Client: My minibinder is modeled against a NUDIX family hydrolase, where it covers a surface of loops and strands, plus a short stretch of helix, that mixes aromatic and charged side chains.

The target is: MREEVSAGGVVLFGNAVLLLRKFNGDWVLPKGKVEVGENKEDAALREVLEETGVKADILKYLGEIHYTFKENWDENRAVHKTVFWYLMQARSMDTIPQKEEGFIDAKFVHLDRVVDLARYDDEKEIIKVALDEIKKRLKKN

The starting binder, 76 residues long, is: DDDIKKKVYKSTMRLLLLIDENKFSSETVELIVDFANSLLEKYGLEPLKVSIYEDDKGVKVDYTEFAEKFDKLFGR

The two are predicted to dock like this:
């Protein structure tokens, strides 16, 4: 089984989190492969920019998720994927979804709805970790 | 190899998006689809099964089935 490492972000602007919409209608967090010689933080920022057009700054590491998927037409090929997640602050709300990569929309979704809207349970959990971190930061002030 | 097949799929998606973003004649749309199908077939991929139709915004292609295959192929 082949191993892949990816990095991505829970990207904030105001009271909203950035999600991407796939052709099938699913909403997902932005992420992509870490390139040879690239550190995970730089990969996360680059992939957020490439997939969504959003420039952001990293606030904190949130954790990692693991899953397996079948990558090709031959059902005998499986990939184990690890995704490193970072909390980020967007510099603006302007988005340009990367349609040739399968993303038909990019939208900042209000904190009250983002967990429900996100497609995958593991990504919902990372979003919840991000929301808890935001609450902690507000209380320290 | 799998890399070239993925690139052909992504290129096909770009061509279909081009049709949506422009006002081409039905003749031009048919040429674009024929070209995409030639590439798909060269690399052992199923040709597009699409419906060409016209609405108020011009000549369009229904590529819903291809888009679903695209999402399935490229996974999570």
């Amino acid at each position: 089984m082949r191993e892949e490492v990816s990095a991505g972000g829970v990207v904030l602007f105001g009271n909203a989190v950035l999600l991407l919409r796939k052709f099938n209608g699913d909403w997902v967090l932005p992420k992509g492969k870490v390139e040879v010689g690239e550190n995970k933080e730089d990969a996360a920022l680059r992939e957020v920019l490439e997939e969504t057009g959003v420039k952001a700054d990293i606030l904190k590491y949130l954790g990692e998720i693991h899953y397996t998927f079948k990558e090709n037409w031959d059902e005998n090929r499986a990939v184990h994927k690890t995704v490193f997640w970072y909390l980020m602050q967007a510099r603006s709300m302007d988005t340009i979804p990367q349609k040739e990569e399968g993303f038909i929309d990019a939208k900042f979704v209000h904190l009250d709805r983002v967990v429900d809207l996100a497609r995958y349970d593991d990504e919902k959990e990372i979003i919840k970790v991000a929301l808890d971190e935001i609450k902690k930061r507000l209380k320290k002030n | 190899d799998d890399d070239i097949k993925k690139k052909v799929y992504k290129s096909t998606m770009r061509l279909l998006l081009l049709i949506d973003e422009n006002k081409f004649s039905s003749e031009t749309v048919e040429l674009i689809v024929d070209f995409a199908n030639s590439l798909l077939e060269k690399y052992g991929l199923e040709p597009l099964k699409v419906s060409i139709y016209e609405d108020d915004k011009g000549v369009k292609v229904d590529y819903t089935e291809f888009a679903e295959k695209f999402d399935k192929l490229f996974g999570r």

Consultant: All the structures and binding effects here are computed estimates, with no experiment behind them.

Client: What about asparagine in place of Phe70? That helix 3 ring lies against the target's Phe23, Glu101 and Gly102.

Consultant: The predicted effect is negative. No reliable binding arrangement emerges, perhaps because a small amide cannot replace the ring's broad surface.

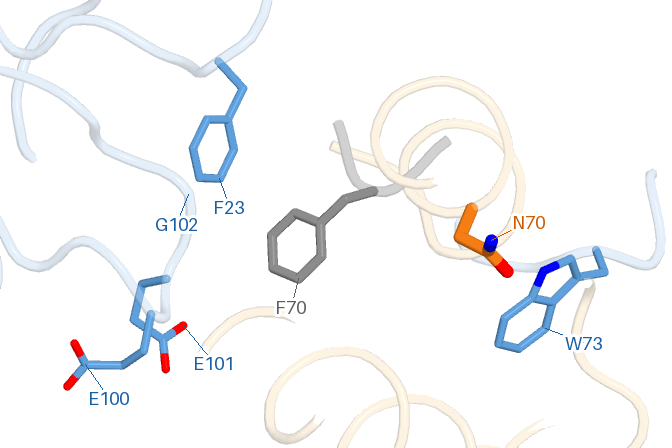
Asparagine (orange) in place of Phe70 (gray), overlaid on the earlier pose, with target Phe23, Glu101 and Gly102 in blue. The close-ups each come from a single predicted structure, whose polar contacts are dashed; only those that persist from model to model count as bonds in the text.

Client: And histidine in place of Lys6, with arginine in place of Lys10? In helix 1, Lys6 pairs with target Glu71 near the like-charged Arg2, and Lys10 with target Glu101.

Consultant: This design is predicted to diminish binding, and its placement is uncertain. Mostly neutral histidine may forfeit a salt bridge, though either change could be responsible.

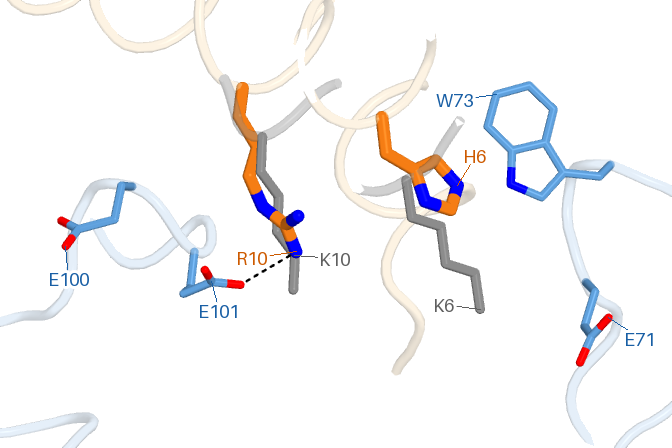
Histidine and arginine in place of Lys6 and Lys10, with target Glu71 and Glu101.

Client: Tryptophan in place of Asp2, which hydrogen-bonds to target Asn72 from the start of helix 1?

Consultant: Predicted binding is about the same, so the starting binder remains the current lead. The ring meets target Glu71 and Arg77, possibly offsetting the lost bond.

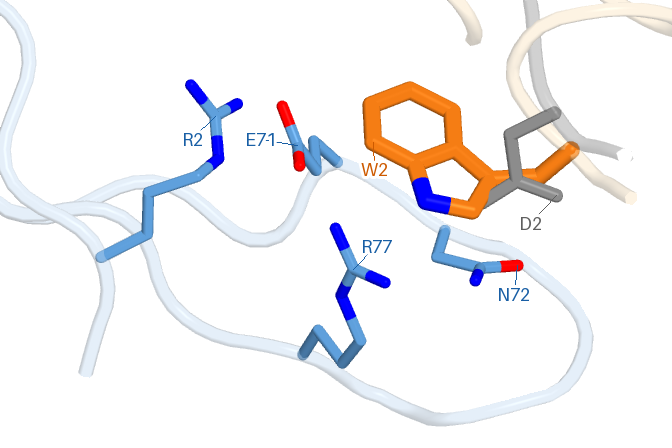
Tryptophan in place of Asp2, with target Glu71, Asn72 and Arg77.

Client: Aspartate in place of Lys6, arginine in place of Lys10 and histidine in place of Arg76? That terminal arginine forms salt bridges with target Asp122 and Glu123 and rests against Tyr67 and Tyr120.

Consultant: Together they are predicted to destabilize the complex. The new contacts are unclear, but removing positive charges that face acidic residues is a plausible cause.

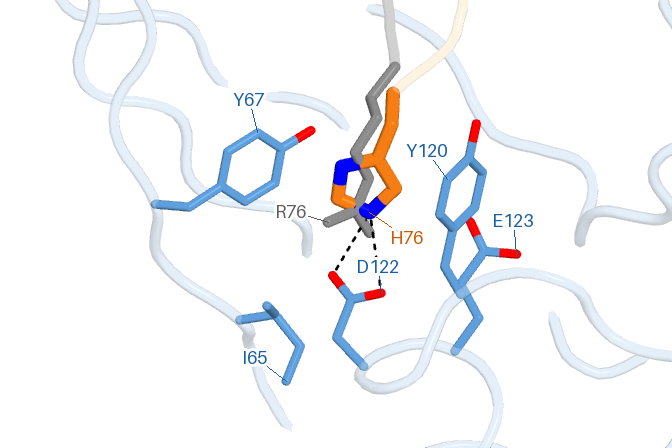
Histidine in place of Arg76, with target Tyr67, Tyr120, Asp122 and Glu123.

Client: Arginine, glycine, valine and serine in place of Tyr9, Met13, Leu73 and Gly75, respectively? Tyr9 and Leu73 touch target Trp73, Met13 touches target Phe23, and Gly75's backbone bonds to target Lys22.

Consultant: The predicted effect is negative, with no dependable pose. Stripping nonpolar surface from both target rings may contribute, and glycine could loosen helix 1.

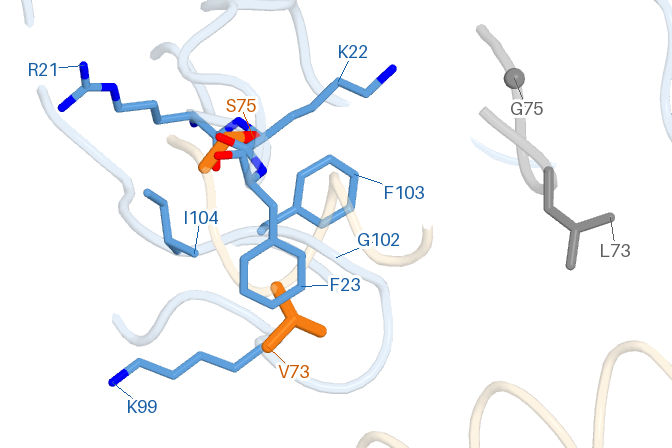
Valine and serine in place of Leu73 and Gly75, overlaid on the earlier pose, with target Lys22 and Phe23.

Client: Serine in place of Asp2, phenylalanine in place of Leu45 and proline in place of Asp71? Loop residue Leu45 touches target Trp73, while Asp71 hydrogen-bonds to the target backbone at Phe23 and Asn24.

Consultant: These are predicted to diminish binding, and the binder cannot be placed reliably. Proline may distort helix 3 and cannot make those bonds, although its effect isn't isolated.

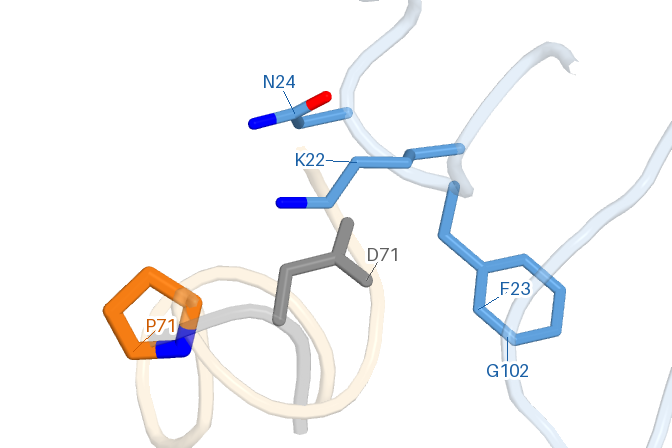
Proline in place of Asp71, overlaid on the earlier pose, with target Phe23 and Asn24.

Client: Arginine in place of Lys5, a helix 1 residue without a consistent target partner?

Consultant: The prediction hardly moves. Arginine reaches target Trp73, but Asp2's hydrogen bond and binder Arg14's salt bridge to target Glu100 disappear, perhaps canceling the gain.

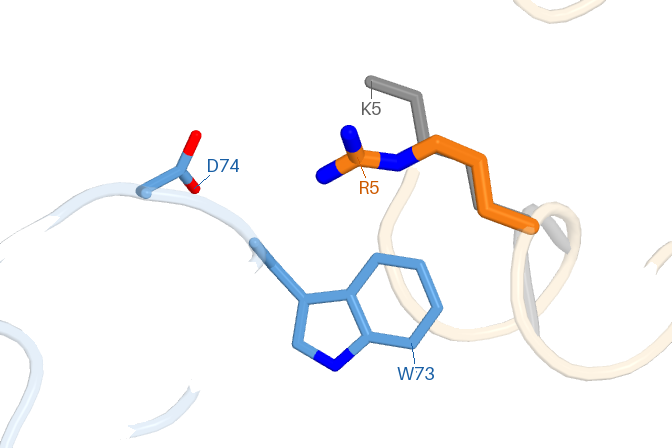
Arginine in place of Lys5, with target Trp73 and Asp74.

Client: Methionine in place of both Phe70 and Arg76, with isoleucine in place of Asp71? These face the target's Phe23 loop and its Asp122 and Glu123 pair.

Consultant: The combination is predicted to destabilize the complex. Its geometry is unresolved, but losing a ring, hydrogen bonds and salt bridges together is probably costly.

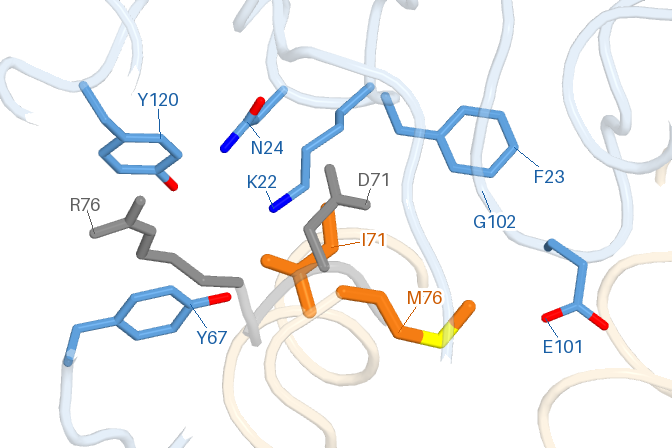
Methionine and isoleucine in place of Arg76 and Asp71, overlaid on the earlier pose, with target Phe23, Asn24 and Tyr120.

Client: Proline in place of Asp2, the partner of target Asn72?

Consultant: The predicted effect is neutral. Proline touches target Arg77, and binder Lys6 gains contact with target Trp73. A helix's first turn often tolerates proline.

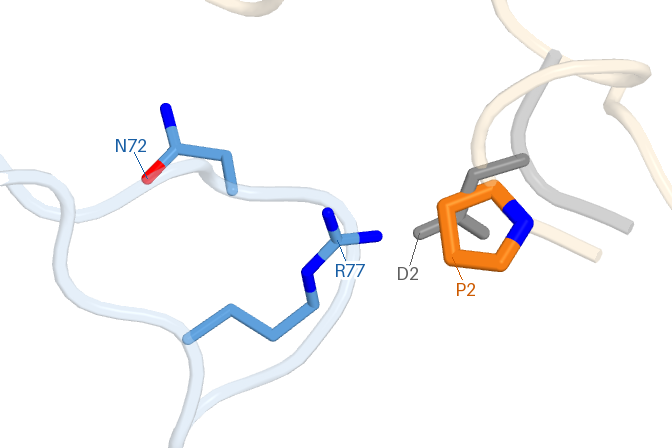
Proline in place of Asp2, with target Asn72 and Arg77.

Client: Arginine, tyrosine, phenylalanine and lysine in place of Lys10, Phe70, Leu73 and Arg76? Their target partners include Glu101, Phe23, Trp73 and Asp122, respectively.

Consultant: Though conservative, the set is predicted to diminish binding. No trustworthy pose shows why; side-chain shape may matter as well as chemical class.

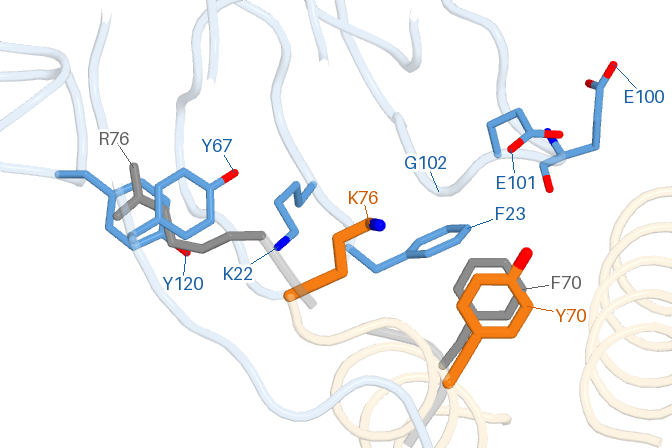
Lysine and tyrosine in place of Arg76 and Phe70, overlaid on the earlier pose, with target Phe23, Tyr67 and Glu101.

Client: Valine in place of Thr12, and lysine in place of Glu30 and Glu68? They sit one per helix, none steadily touching the target.

Consultant: Predicted binding is roughly unchanged, though the pose is doubtful. That would fit positions outside the interface. The starting binder is still the current lead.

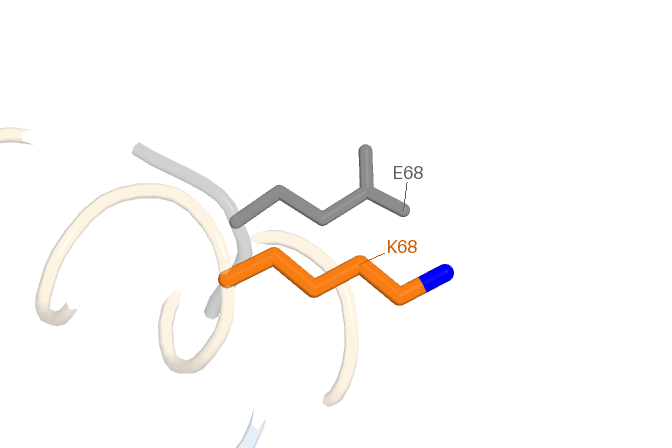
Lysine in place of Glu68, with no target residue near enough to draw.

Client: Isoleucine in place of Asp2, again the residue bonded to target Asn72?

Consultant: This is predicted to boost binding and becomes the current lead. Isoleucine meets target Trp73 and Asp74, and binder Lys6, Phe74 and the Leu73 backbone also engage that tryptophan. Neither tryptophan nor proline at position 2 reaches it, so the benefit likely comes from enclosing this ring rather than from hydrophobicity alone.

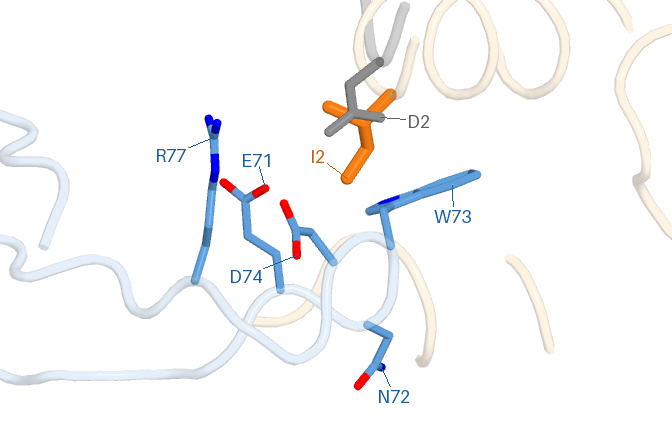
Isoleucine in place of Asp2, with target Asn72, Trp73 and Asp74.

Client: Isoleucine in place of Thr64 and aspartate in place of Lys72, both in helix 3? Thr64 has no regular partner, and Lys72's backbone bonds to target Asn72.

Consultant: The predicted effect is strongly positive, and both changes join the current lead. Ile64 only grazes target Asn24, and Asp72 makes no lasting contact. Binder Leu17 gains target Phe23 and Ile104, and Met13 gains target Gly102, while Lys6 loses both its salt bridge and its repulsive neighbor. The binder may settle differently, but the contacts don't explain so large a gain.

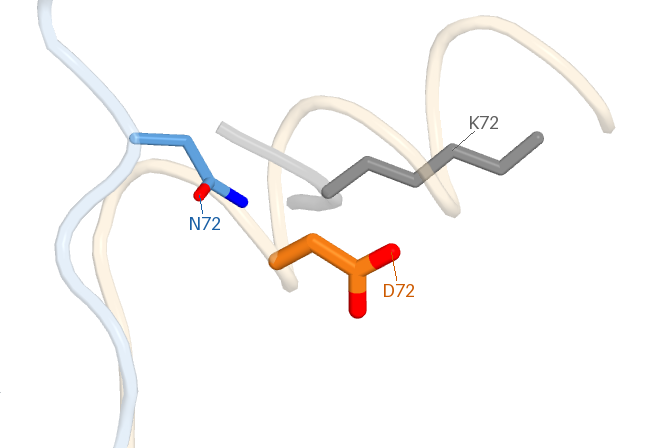
Aspartate in place of Lys72, with target Asn72.

Client: Leucine in place of Arg76, which lies against the target's two tyrosines and pairs with its Asp122 and Glu123?

Consultant: That is predicted to destabilize the complex severely, leaving no credible pose. This single change suggests the site needs arginine's charge and reach, which leucine lacks.

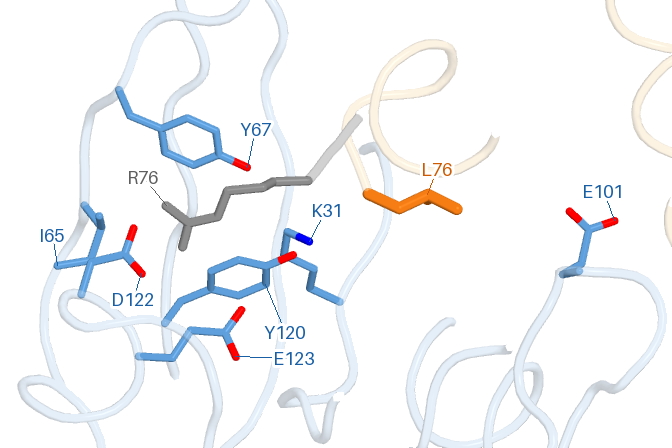
Leucine in place of Arg76, with target Tyr67, Tyr120, Asp122 and Glu123.

Client: Valine, lysine and asparagine in place of Leu17, Glu68 and Asp71? Leu17 touches target Phe23 and Ile104, Glu68 now bonds to target Asn24, and Asp71 pairs with target Lys22 near the target's Asp26.

Consultant: They are predicted to stabilize the complex, and all carry forward. Val17 meets target Lys99 and Glu100, Lys68 meets target Phe23, and Asn71 hydrogen-bonds to the target backbone at Phe23, Asn24 and Gly102. The neutral amide may suit this loop by avoiding repulsion from Asp26, but no single change can take the credit.

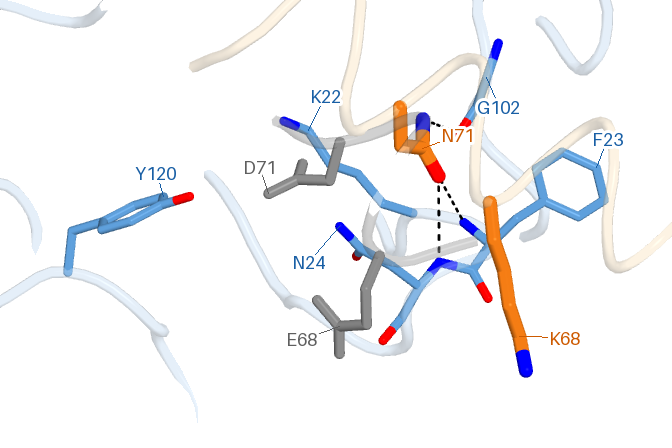
Asparagine and lysine in place of Asp71 and Glu68, with target Phe23, Asn24 and Gly102.

Client: Lysine in place of Glu30 alone, in helix 2 with no steady target partner?

Consultant: No real difference is predicted, so glutamate stays. Lysine finds no partner either, which probably explains the indifference to charge.

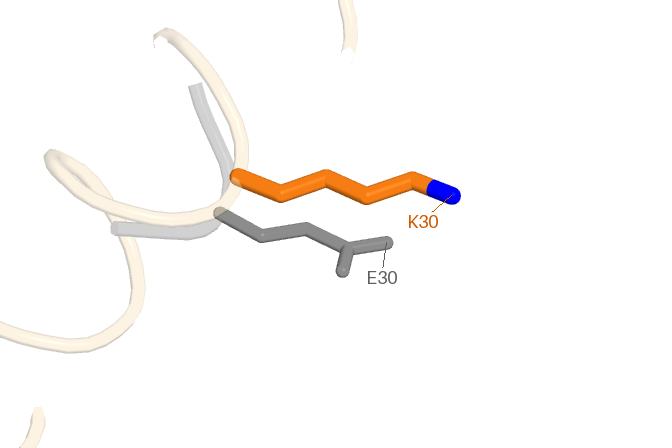
Lysine in place of Glu30, with no target residue close enough to show.

Client: Arginine, proline, glycine and methionine in place of Glu21, Lys23, Ala67 and Phe74? Glu21 brushes target Lys99, loop residue Lys23 has no partner, Ala67 touches target Phe23, and Phe74 touches target Trp73.

Consultant: The predicted effect is positive, making this the current lead. Arg21 forms a salt bridge with target Glu100, and binder Asp20 gains one with target Lys99. Gly67 only skims target Phe23, while Pro23 and Met74 hold no steady contacts. The new charge pairs on helix 1 may outweigh the lost packing, though the changes aren't separated.

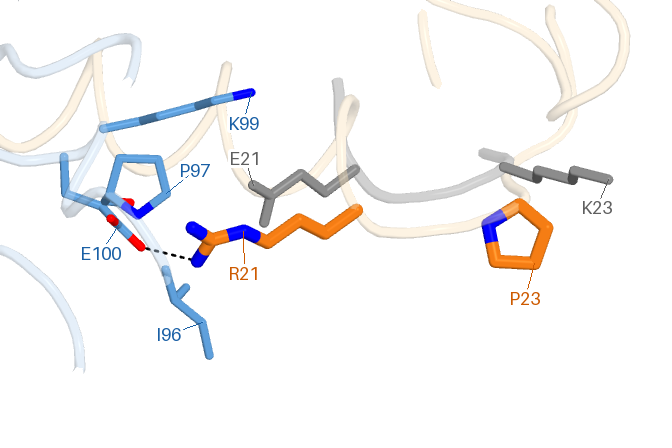
Arginine and proline in place of Glu21 and Lys23, with target Lys99 and Glu100.

Client: Asparagine in place of Tyr9 and leucine in place of Phe70? Tyr9 rests on target Trp73, and Phe70 on target Glu101 and Gly102.

Consultant: The pair is predicted to diminish binding and is not kept. Both replacements make only glancing contact, suggesting that smaller side chains underfill these sites.

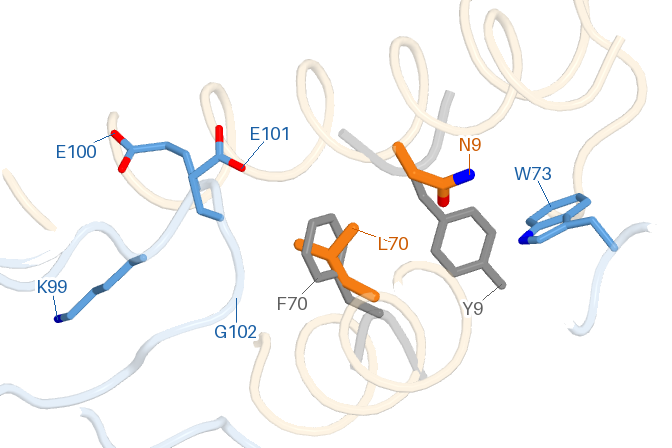
Asparagine and leucine in place of Tyr9 and Phe70, with target Trp73, Glu101 and Gly102.

Client: Which design is best overall?

Consultant: The current lead, carrying Ile2, Val17, Arg21, Pro23, Ile64, Gly67, Lys68, Asn71, Asp72 and Met74. Its predicted binding is far better than the starting binder's, and its interface is modeled with confidence.

Its sequence is: DIDIKKKVYKSTMRLLVLIDRNPFSSETVELIVDFANSLLEKYGLEPLKVSIYEDDKGVKVDYIEFGKKFNDLMGR

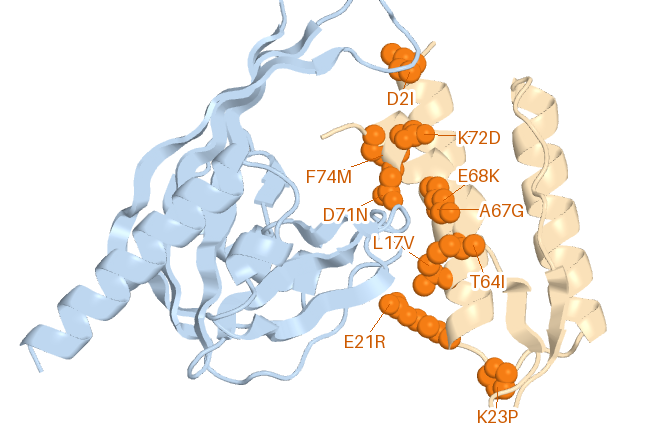
The whole final complex, with the target pale blue, the binder pale orange and changed side chains as orange spheres.

Client: So what does this target want from a binder?

Consultant: The predictions favor nonpolar cover for two target rings: binder Ile2, Tyr9, Leu45 and Leu73 around Trp73, and binder Met13, Tyr63 and Ile64 around Phe23. They favor phenylalanine at binder position 70 and a hydrogen-bonding side chain, such as asparagine, at 71.

They also favor matched charges: binder Lys10, Asp20 and Arg21 opposite target Glu101, Lys99 and Glu100, and especially binder Arg76 opposite target Asp122 and Glu123. They argue against removing that arginine or shrinking Phe70 and, less certainly, against proline at 71 or stripping the side chains around target Trp73.